Side-chain replacements in a nanobody against a nucleotidyltransferase domain-containing protein

Our target is a nucleotidyltransferase domain-containing protein from Eubacteriales, or possibly one domain of it: MAKLTKQEQKALDKVINHLTKVCYDQLVSVILYGSKARGNITKDSDIDLLVLVRDRNEIDRDRLYDFLLDDGIDYSLNFSLNIYDVREFQRLSAVKAPFAMNVMEEGETLWTN

Our starting binder is a nanobody of 117 residues: QLQLVESGGGLVQAGGSLRLSCTASGSTQKMGWFRQGPGKEREFVASIRISSGSTYYVDSVKGRFTISRDNAKNTLYLQMNSLKSEDTAVYYCAAVTLRGRTIYLHWGKGTRVTVSS

Modelled complex:
């Protein structure tokens, strides 16, 4: 189960809010995975997010870049946003691809529509 | 892993100028400058979209600071003119990159600017 600092939680709340605005009806869920989901709380650890969308080609990526940088989401945190179509992730899960299995085992859903 | 290396910070008198540089080790989608003054939260200063060259500035620096980029050198610049004591801060380079389907936000380690009266 993930344990996040106040600063990390505040930054995640901002990122999720930006994702809902940019992706709107395309956003299906946001899942924390990786070292932060496993409970590794180090200052330099990335915050790894799986962002499930209906069709990633419909996402305004320039607007995502704008939100991530211009709004100052966090002062010292590194983020990665791994964007998948829901259908693609479901296919990976069906074939038990290592990435999908890791997300299903350790991931924590932060937001779902 | 993308690396961001800032340089150009230093001590300067009020009214003076400095030029900050940030060299990225790979391609970027958007880059910008942030700053953190003593005892303050990090704040946005300026950014540039790499694709269009569009620039954005916080109001307090408009007309005094200019962000630009040398695409051939993967180097971001911040030209800071008419410096004020309020501009004293550590200035951080930030970049948004895209690798495959993943969008990353990266930070540099910062370069210190001190503006004396």
């Amino acid at each position: 189960m993930a344990k996040l600092t106040k600063q990390e939680q505040k930054a995640l709340d901002k990122v999720i809010n930006h994702l809902t605005k940019v992706c709107y009806d395309q956003l299906v869920s946001v899942i924390l995975y990786g070292s932060k989901a496993r409970g590794n709380i180090t200052k330099d650890s990335d915050i790894d997010l799986l962002v499930l969308v209906r069709d990633r080609n419909e996402i305004d990526r320039d607007r995502l870049y704008d939100f991530l940088l211009d709004d100052g989401i966090d002062y010292s945190l590194n983020f990665s946003l791994n964007i998948y179509d829901v259908r693609e992730f479901q296919r990976l899960s069906a074939v038990k691809a290592p990435f999908a299995m890791n997300v299903m085992e350790e991931g924590e859903t932060l937001w779902t529509n | 892993q993308l690396q961001l290396v800032e340089s150009g910070g230093g001590l300067v008198q009020a009214g003076g100028s400095l030029r900050l540089s940030c060299t990225a080790s790979g391609s970027t989608q958007k880059m910008g400058w942030f700053r953190q003054g003593p005892g303050k939260e990090r704040e946005f200063v300026a950014s540039i979209r790499i694709s269009s060259g569009s620039t954005y500035y916080v109001d307090s620096v408009k007309g005094r600071f200019t962000i630009s980029r040398d695409n051939a050198k993967n180097t971001l610049y911040l030209q800071m003119n008419s410096l004020k004591s309020e501009d004293t801060a550590v200035y951080y380079c930030a970049a948004v990159t895209l690798r495959g389907r993943t969008i990353y936000l990266h930070w540099g380690k910062g370069t210190r600017v001190t503006v004396s009266s």

The site combines a helical surface of the target, carrying Y65, L69 and the acidic D62, D66 and D70, with a strand running from F79 to Y84 and nearby loops. Numbering is sequential along each chain, not by an antibody scheme. Every structure and binding effect here comes from computation rather than measurement. We compare each variant with the baseline, the best design so far.

We begin with R101N. Binder R101 lies against target N82, I83 and Y84 and forms a salt bridge with E88, but sits near the positive R56. Once R101N is made, the binder is predicted to grip about as tightly as the baseline, so arginine stays. N101 makes a backbone hydrogen bond with target I83. Losing the salt bridge may be offset by escaping the repulsion.

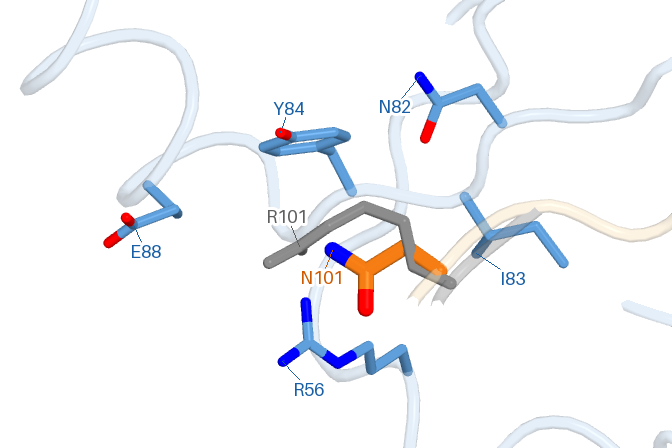
R101N, old side chain gray and new orange, with target R56, N82, I83, Y84 and E88 in blue. Each close-up shows one of several predicted models, with close polar atoms joined by dashes; the description keeps to bonds found in a majority of the models.

L98Y replaces a leucine that only grazes target R61 and Y65. The predicted effect on binding is strongly negative. The tyrosine rests on target Y65, while binder F34 and R42 lose their packing on target G72 and Y75. The ring may shift the nanobody, though these contacts hardly explain so large a loss.

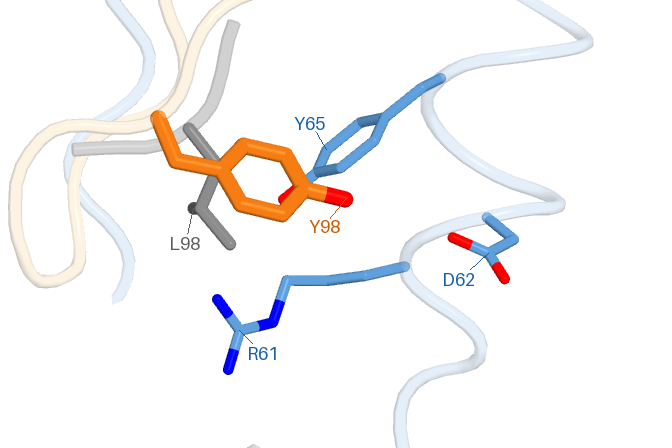
L98Y beside target R61, D62 and Y65.

T102P changes a threonine that touches target S80 and hydrogen-bonds to N82. Against the baseline, the predicted advantage goes to the baseline. Proline still touches target N82 but has no hydroxyl or backbone NH to donate, and the missing hydrogen bond probably contributes.

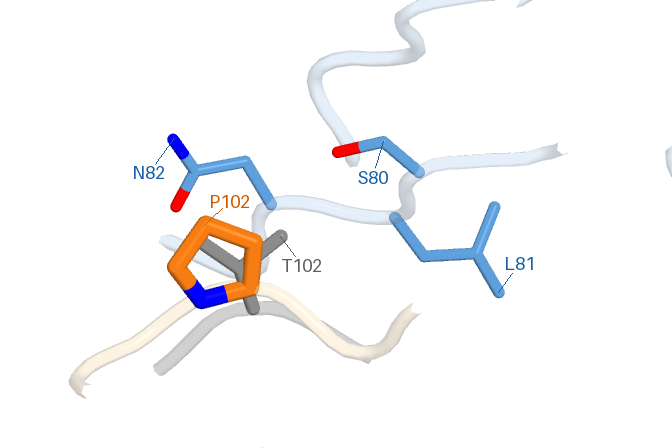
T102P with target S80, L81 and N82.

Now take K30H. Binder K30 lies across target Y65, D66 and L69, with salt bridges to D66 and D70. With histidine there, the modelled grip is looser. H30 hydrogen-bonds to target D62 and D66, but the salt bridges disappear, and binder F44 and S47 let go of target D70. A mostly neutral ring seems a poor substitute for lysine among these acids.

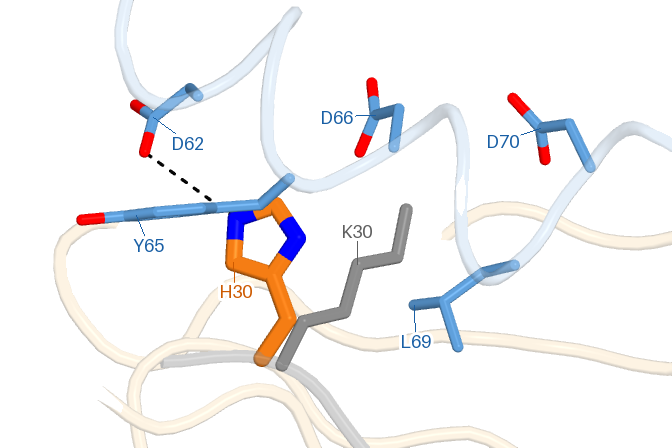
K30H facing target D62, Y65, D66, L69 and D70.

I103R replaces an isoleucine that nestles against target L64, Y65 and I83 and pairs its backbone with L81. The computed effect on binding is strongly negative. The variant cannot be placed reliably, so we have no new contacts to read. Presumably this hydrophobic spot cannot accommodate a long, charged side chain.

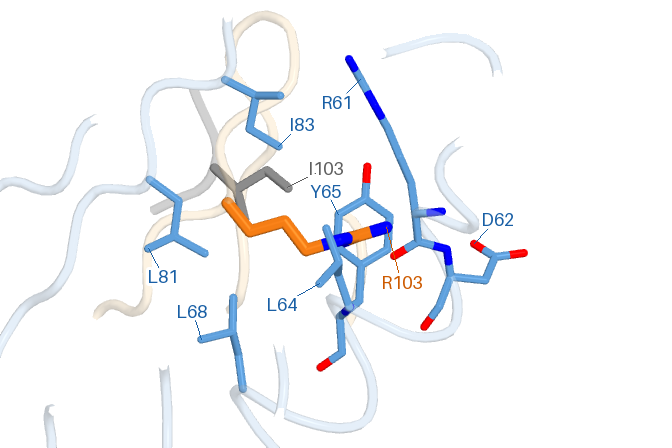
I103R laid onto the baseline's pose, near target L64, Y65, L81 and I83.

Y56N shortens a tyrosine that just brushes target D66 and D70. Variant against baseline is a predicted tie, and we keep tyrosine. The asparagine still skims target D70, which suggests that the ring contributes little here.

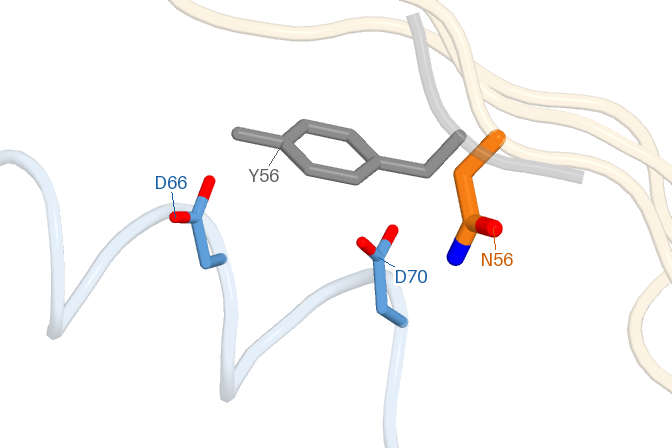
Y56N near target D66 and D70.

Q29F changes a glutamine resting on target Y65. Once it is made, we expect a looser hold. Phenylalanine also meets target Y65, and binder L98 joins it, but binder K30 and V96 lose that contact. The bulky ring may disturb its neighbors' packing.

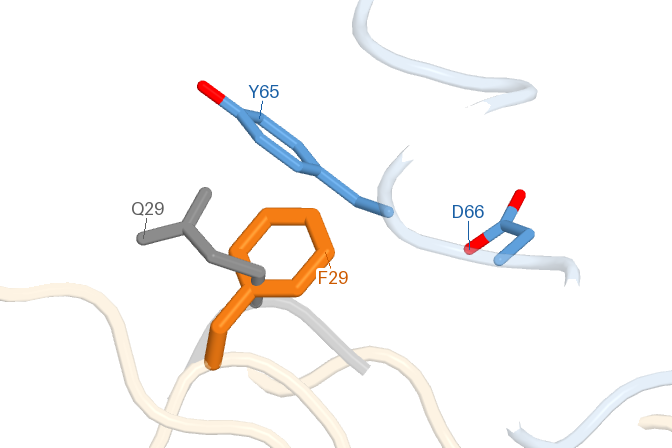
Q29F beside target Y65 and D66.

I103L returns to the isoleucine against target L64, Y65 and I83. The effect on predicted binding is strongly negative, and again no dependable pose emerges. Leucine is just as large and similarly hydrophobic, so together with arginine it suggests that shape matters. Isoleucine branches next to the backbone, which may suit both the pocket and the extended pairing with target L81.

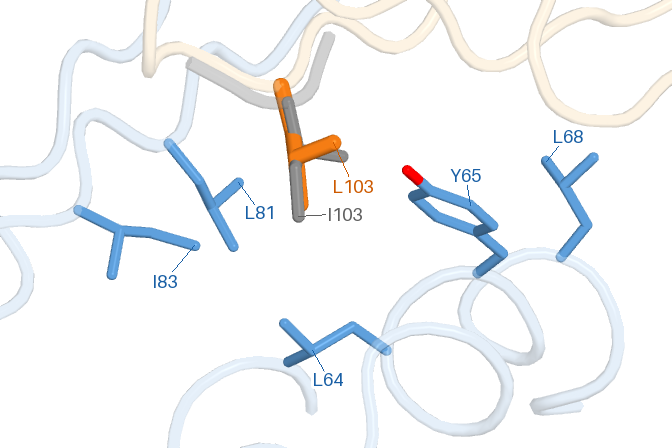
I103L among target L64, Y65, L68, L81 and I83.

A94I enlarges an alanine touching target L69. In the computed comparison, the baseline has the advantage. Isoleucine keeps that contact, while packing on target Y75 passes from binder R42 to L105, and binder W107 gains a backbone hydrogen bond to target N78. The extra bulk may displace neighbors without improving the fit.

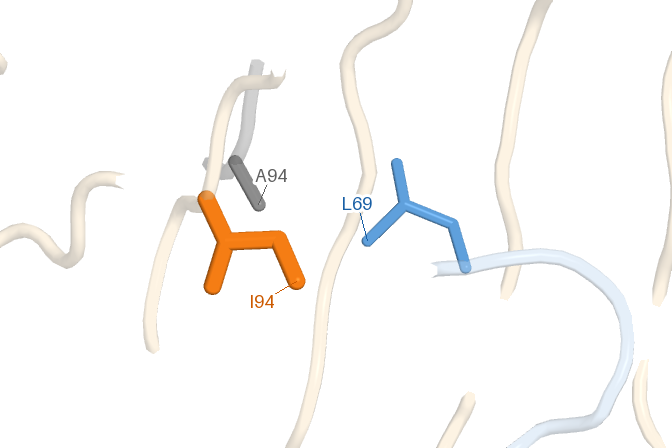
A94I against target L69.

K30V replaces the lysine that bridges to target D66 and D70. With valine in place, the binder is predicted to hold more loosely. V30 packs only on target Y65, and binder F44 and S47 again lose target D70. Both replacements at this position point to a need for a long, positive side chain.

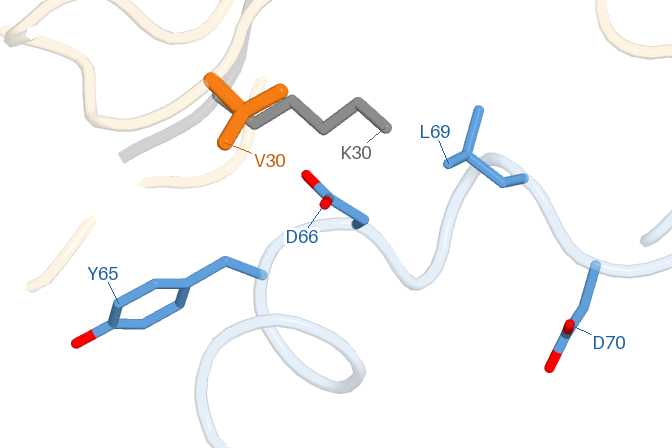
K30V with target Y65, D66, L69 and D70.

R101S trims the arginine that lies along the target strand and pairs with E88. The modelled effect on binding is negative. Serine hydrogen-bonds to target N82 and pairs its backbone with I83, apparently too little to repay the lost packing and salt bridge. The contacts don't explain why asparagine escaped this penalty.

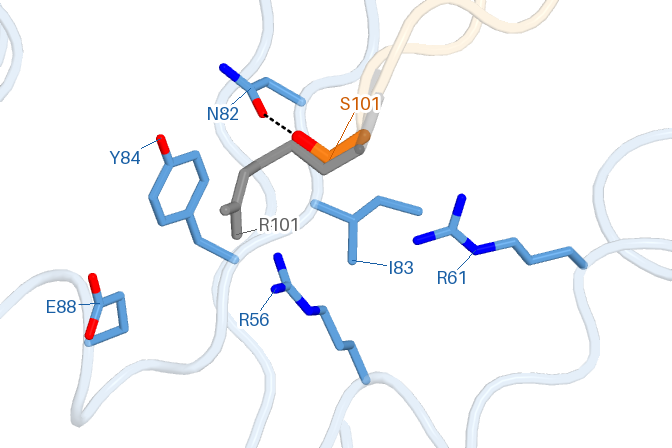
R101S near target R56, N82, I83, Y84 and E88.

R101M swaps that same arginine, between target R56 and E88, for a long, uncharged side chain. The predicted advantage lies with the baseline. Methionine leans on target R56 and Y84 and also pairs its backbone with I83. Removing the charge and making that bond therefore seem insufficient by themselves.

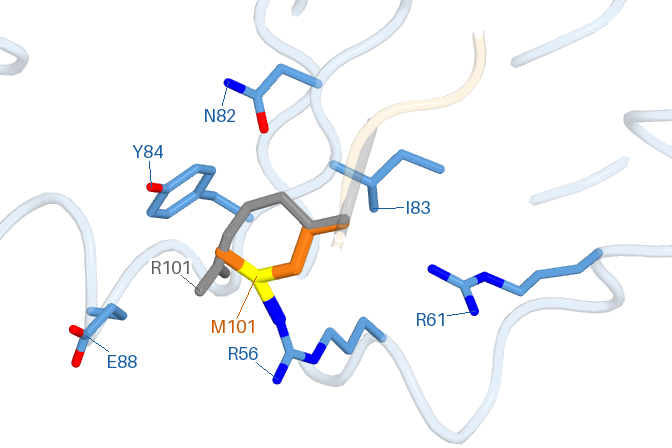
R101M with target R56, N82, I83, Y84 and E88.

Q29E turns the glutamine on target Y65 into an acid. Once it is made, the computed grip is about the same, and the baseline stands. Glutamate keeps the contact with target Y65. Set beside phenylalanine, it suggests that shape matters more than charge here.

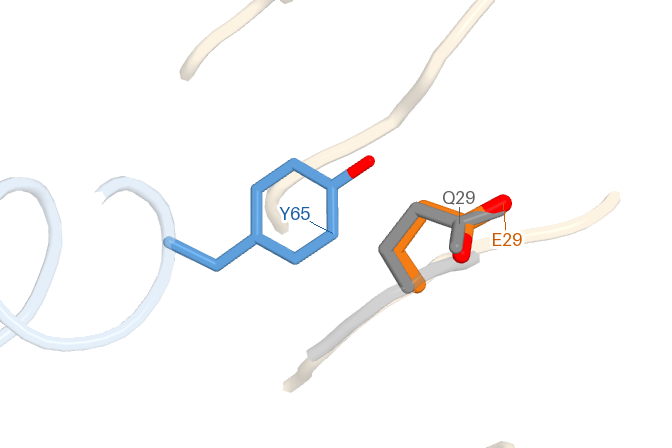
Q29E beside target Y65.

Y104K replaces a tyrosine lying on target S80. The predicted effect on binding is positive, and this variant becomes the baseline. Lysine forms a salt bridge with D46 in a target loop. Elsewhere, binder R49 gains a salt bridge to target D62 and binder F44 meets target L69, though binder L105 loses its backbone bond to target F79. The likely gain is a positive partner for an acid the nanobody had left unused.

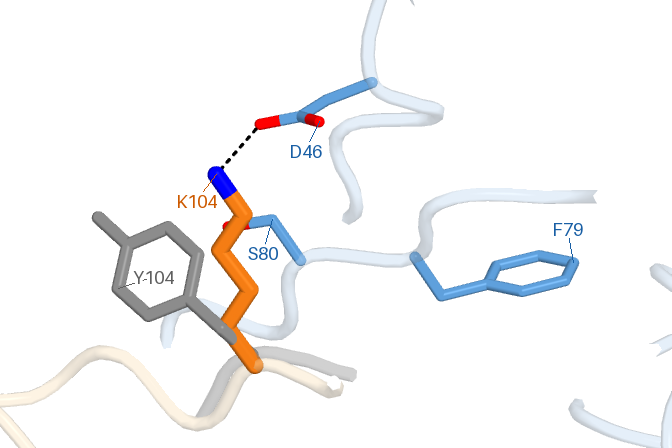
Y104K with target D46, F79 and S80.

Carrying Y104K forward, we revisit L98Y, where the leucine now rests on target R61. Against this baseline, the variant is at a predicted disadvantage. Tyrosine spreads over target R61, L64 and Y65, and binder L105 regains its backbone bond to target F79. These added contacts don't explain the loss, though fitting the larger ring may strain the loop.

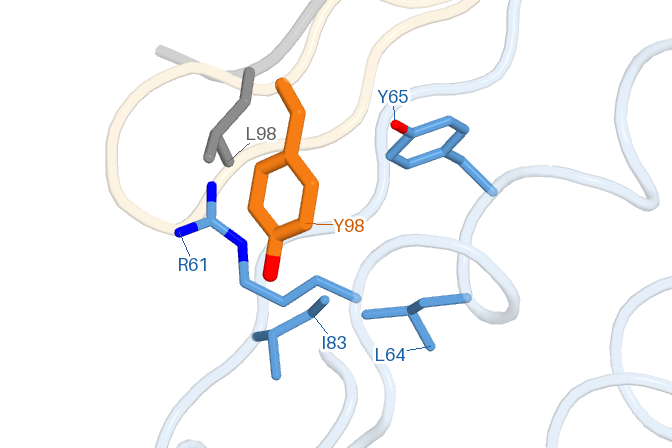
L98Y among target R61, L64, Y65 and I83.

We also revisit R101N on the Y104K baseline. Here the arginine pairs its backbone with target I83, touches I83 and Y84, and bridges to E88, still close to R56. Once R101N is made, the binder is expected to grip more tightly, so R101N/Y104K becomes the baseline. Asparagine keeps the backbone pairing and packing and adds a hydrogen bond to the backbone of target I83, although the salt bridge goes and binder I103 slips off target L64. The new bond and the relief from repulsion probably outweigh those losses. Since this replacement was neutral earlier, its value appears to depend on how the loop sits with binder K104 present.

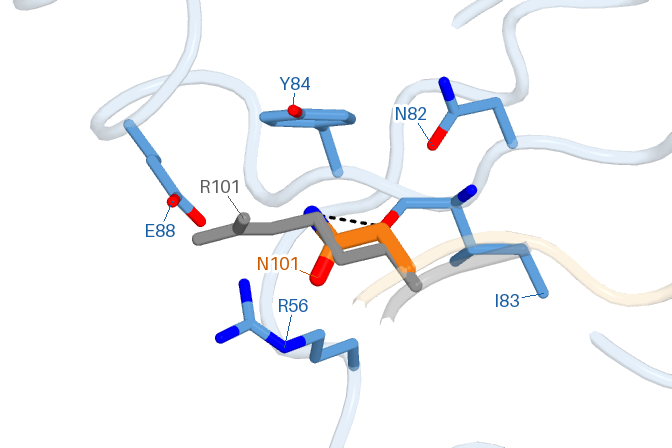
R101N beside target R56, N82, I83, Y84 and E88.

K104S shortens the lysine paired with target D46. The computed effect on binding is negative, so lysine stays. Serine hydrogen-bonds to target S80, and binder T102 and I103 recover contacts with target N82 and L64, but the salt bridges to target D46 and D62 are gone. As with tyrosine, contact with target S80 seems worth less than reaching the acid.

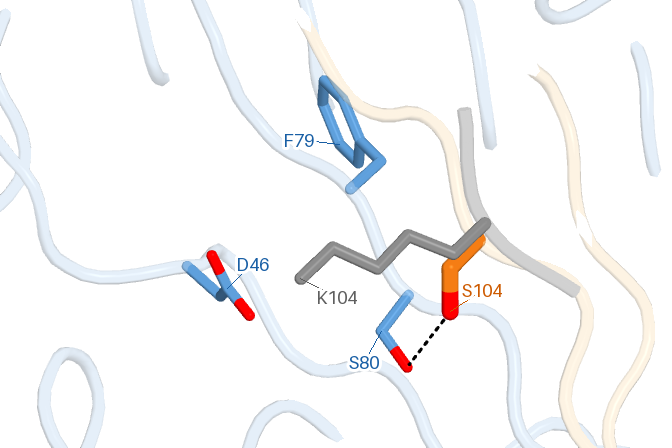
K104S near target D46, F79 and S80.

The best design overall is R101N/Y104K, with a confidently modelled interface and far better predicted binding than the start: QLQLVESGGGLVQAGGSLRLSCTASGSTQKMGWFRQGPGKEREFVASIRISSGSTYYVDSVKGRFTISRDNAKNTLYLQMNSLKSEDTAVYYCAAVTLRGNTIKLHWGKGTRVTVSS

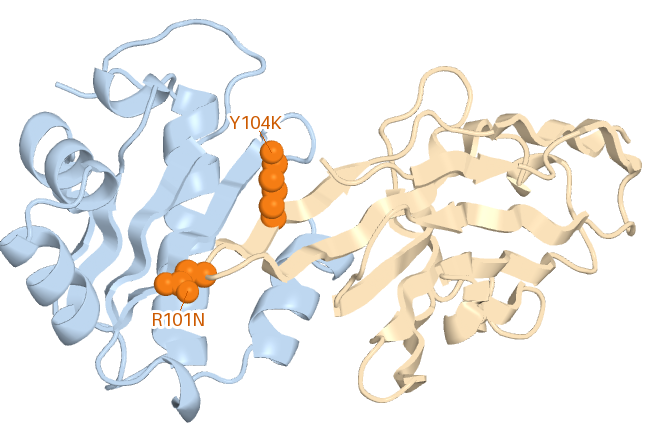
The final complex, target pale blue and binder pale orange, with the R101N/Y104K side chains as orange spheres.

So what does this target want from a binder? The predictions favor long, positive side chains facing its acids: binder K30 at target D66 and D70, and binder K104 at target D46. Binder R49 plays a similar part at target D62 and D66, though it was never varied.

Along the target strand, they favor backbone pairing supported by particular side chains. Binder position 103 wants isoleucine, against target Y65 and paired with L81. Position 102 prefers threonine to proline, and position 101 does best with asparagine bonding to target I83, once lysine occupies binder position 104. Around these, binder F34, F44, V96, L105 and W107 cover the hydrophobic surface near target L69 and Y75.

The predictions argue against extra bulk at binder positions 29, 94 and 98, against serine or methionine at 101, against giving up either lysine, and against even a conservative leucine at 103. Q29E and Y56N are tolerated without predicted gain, and added contact alone is no promise of a tighter modelled grip.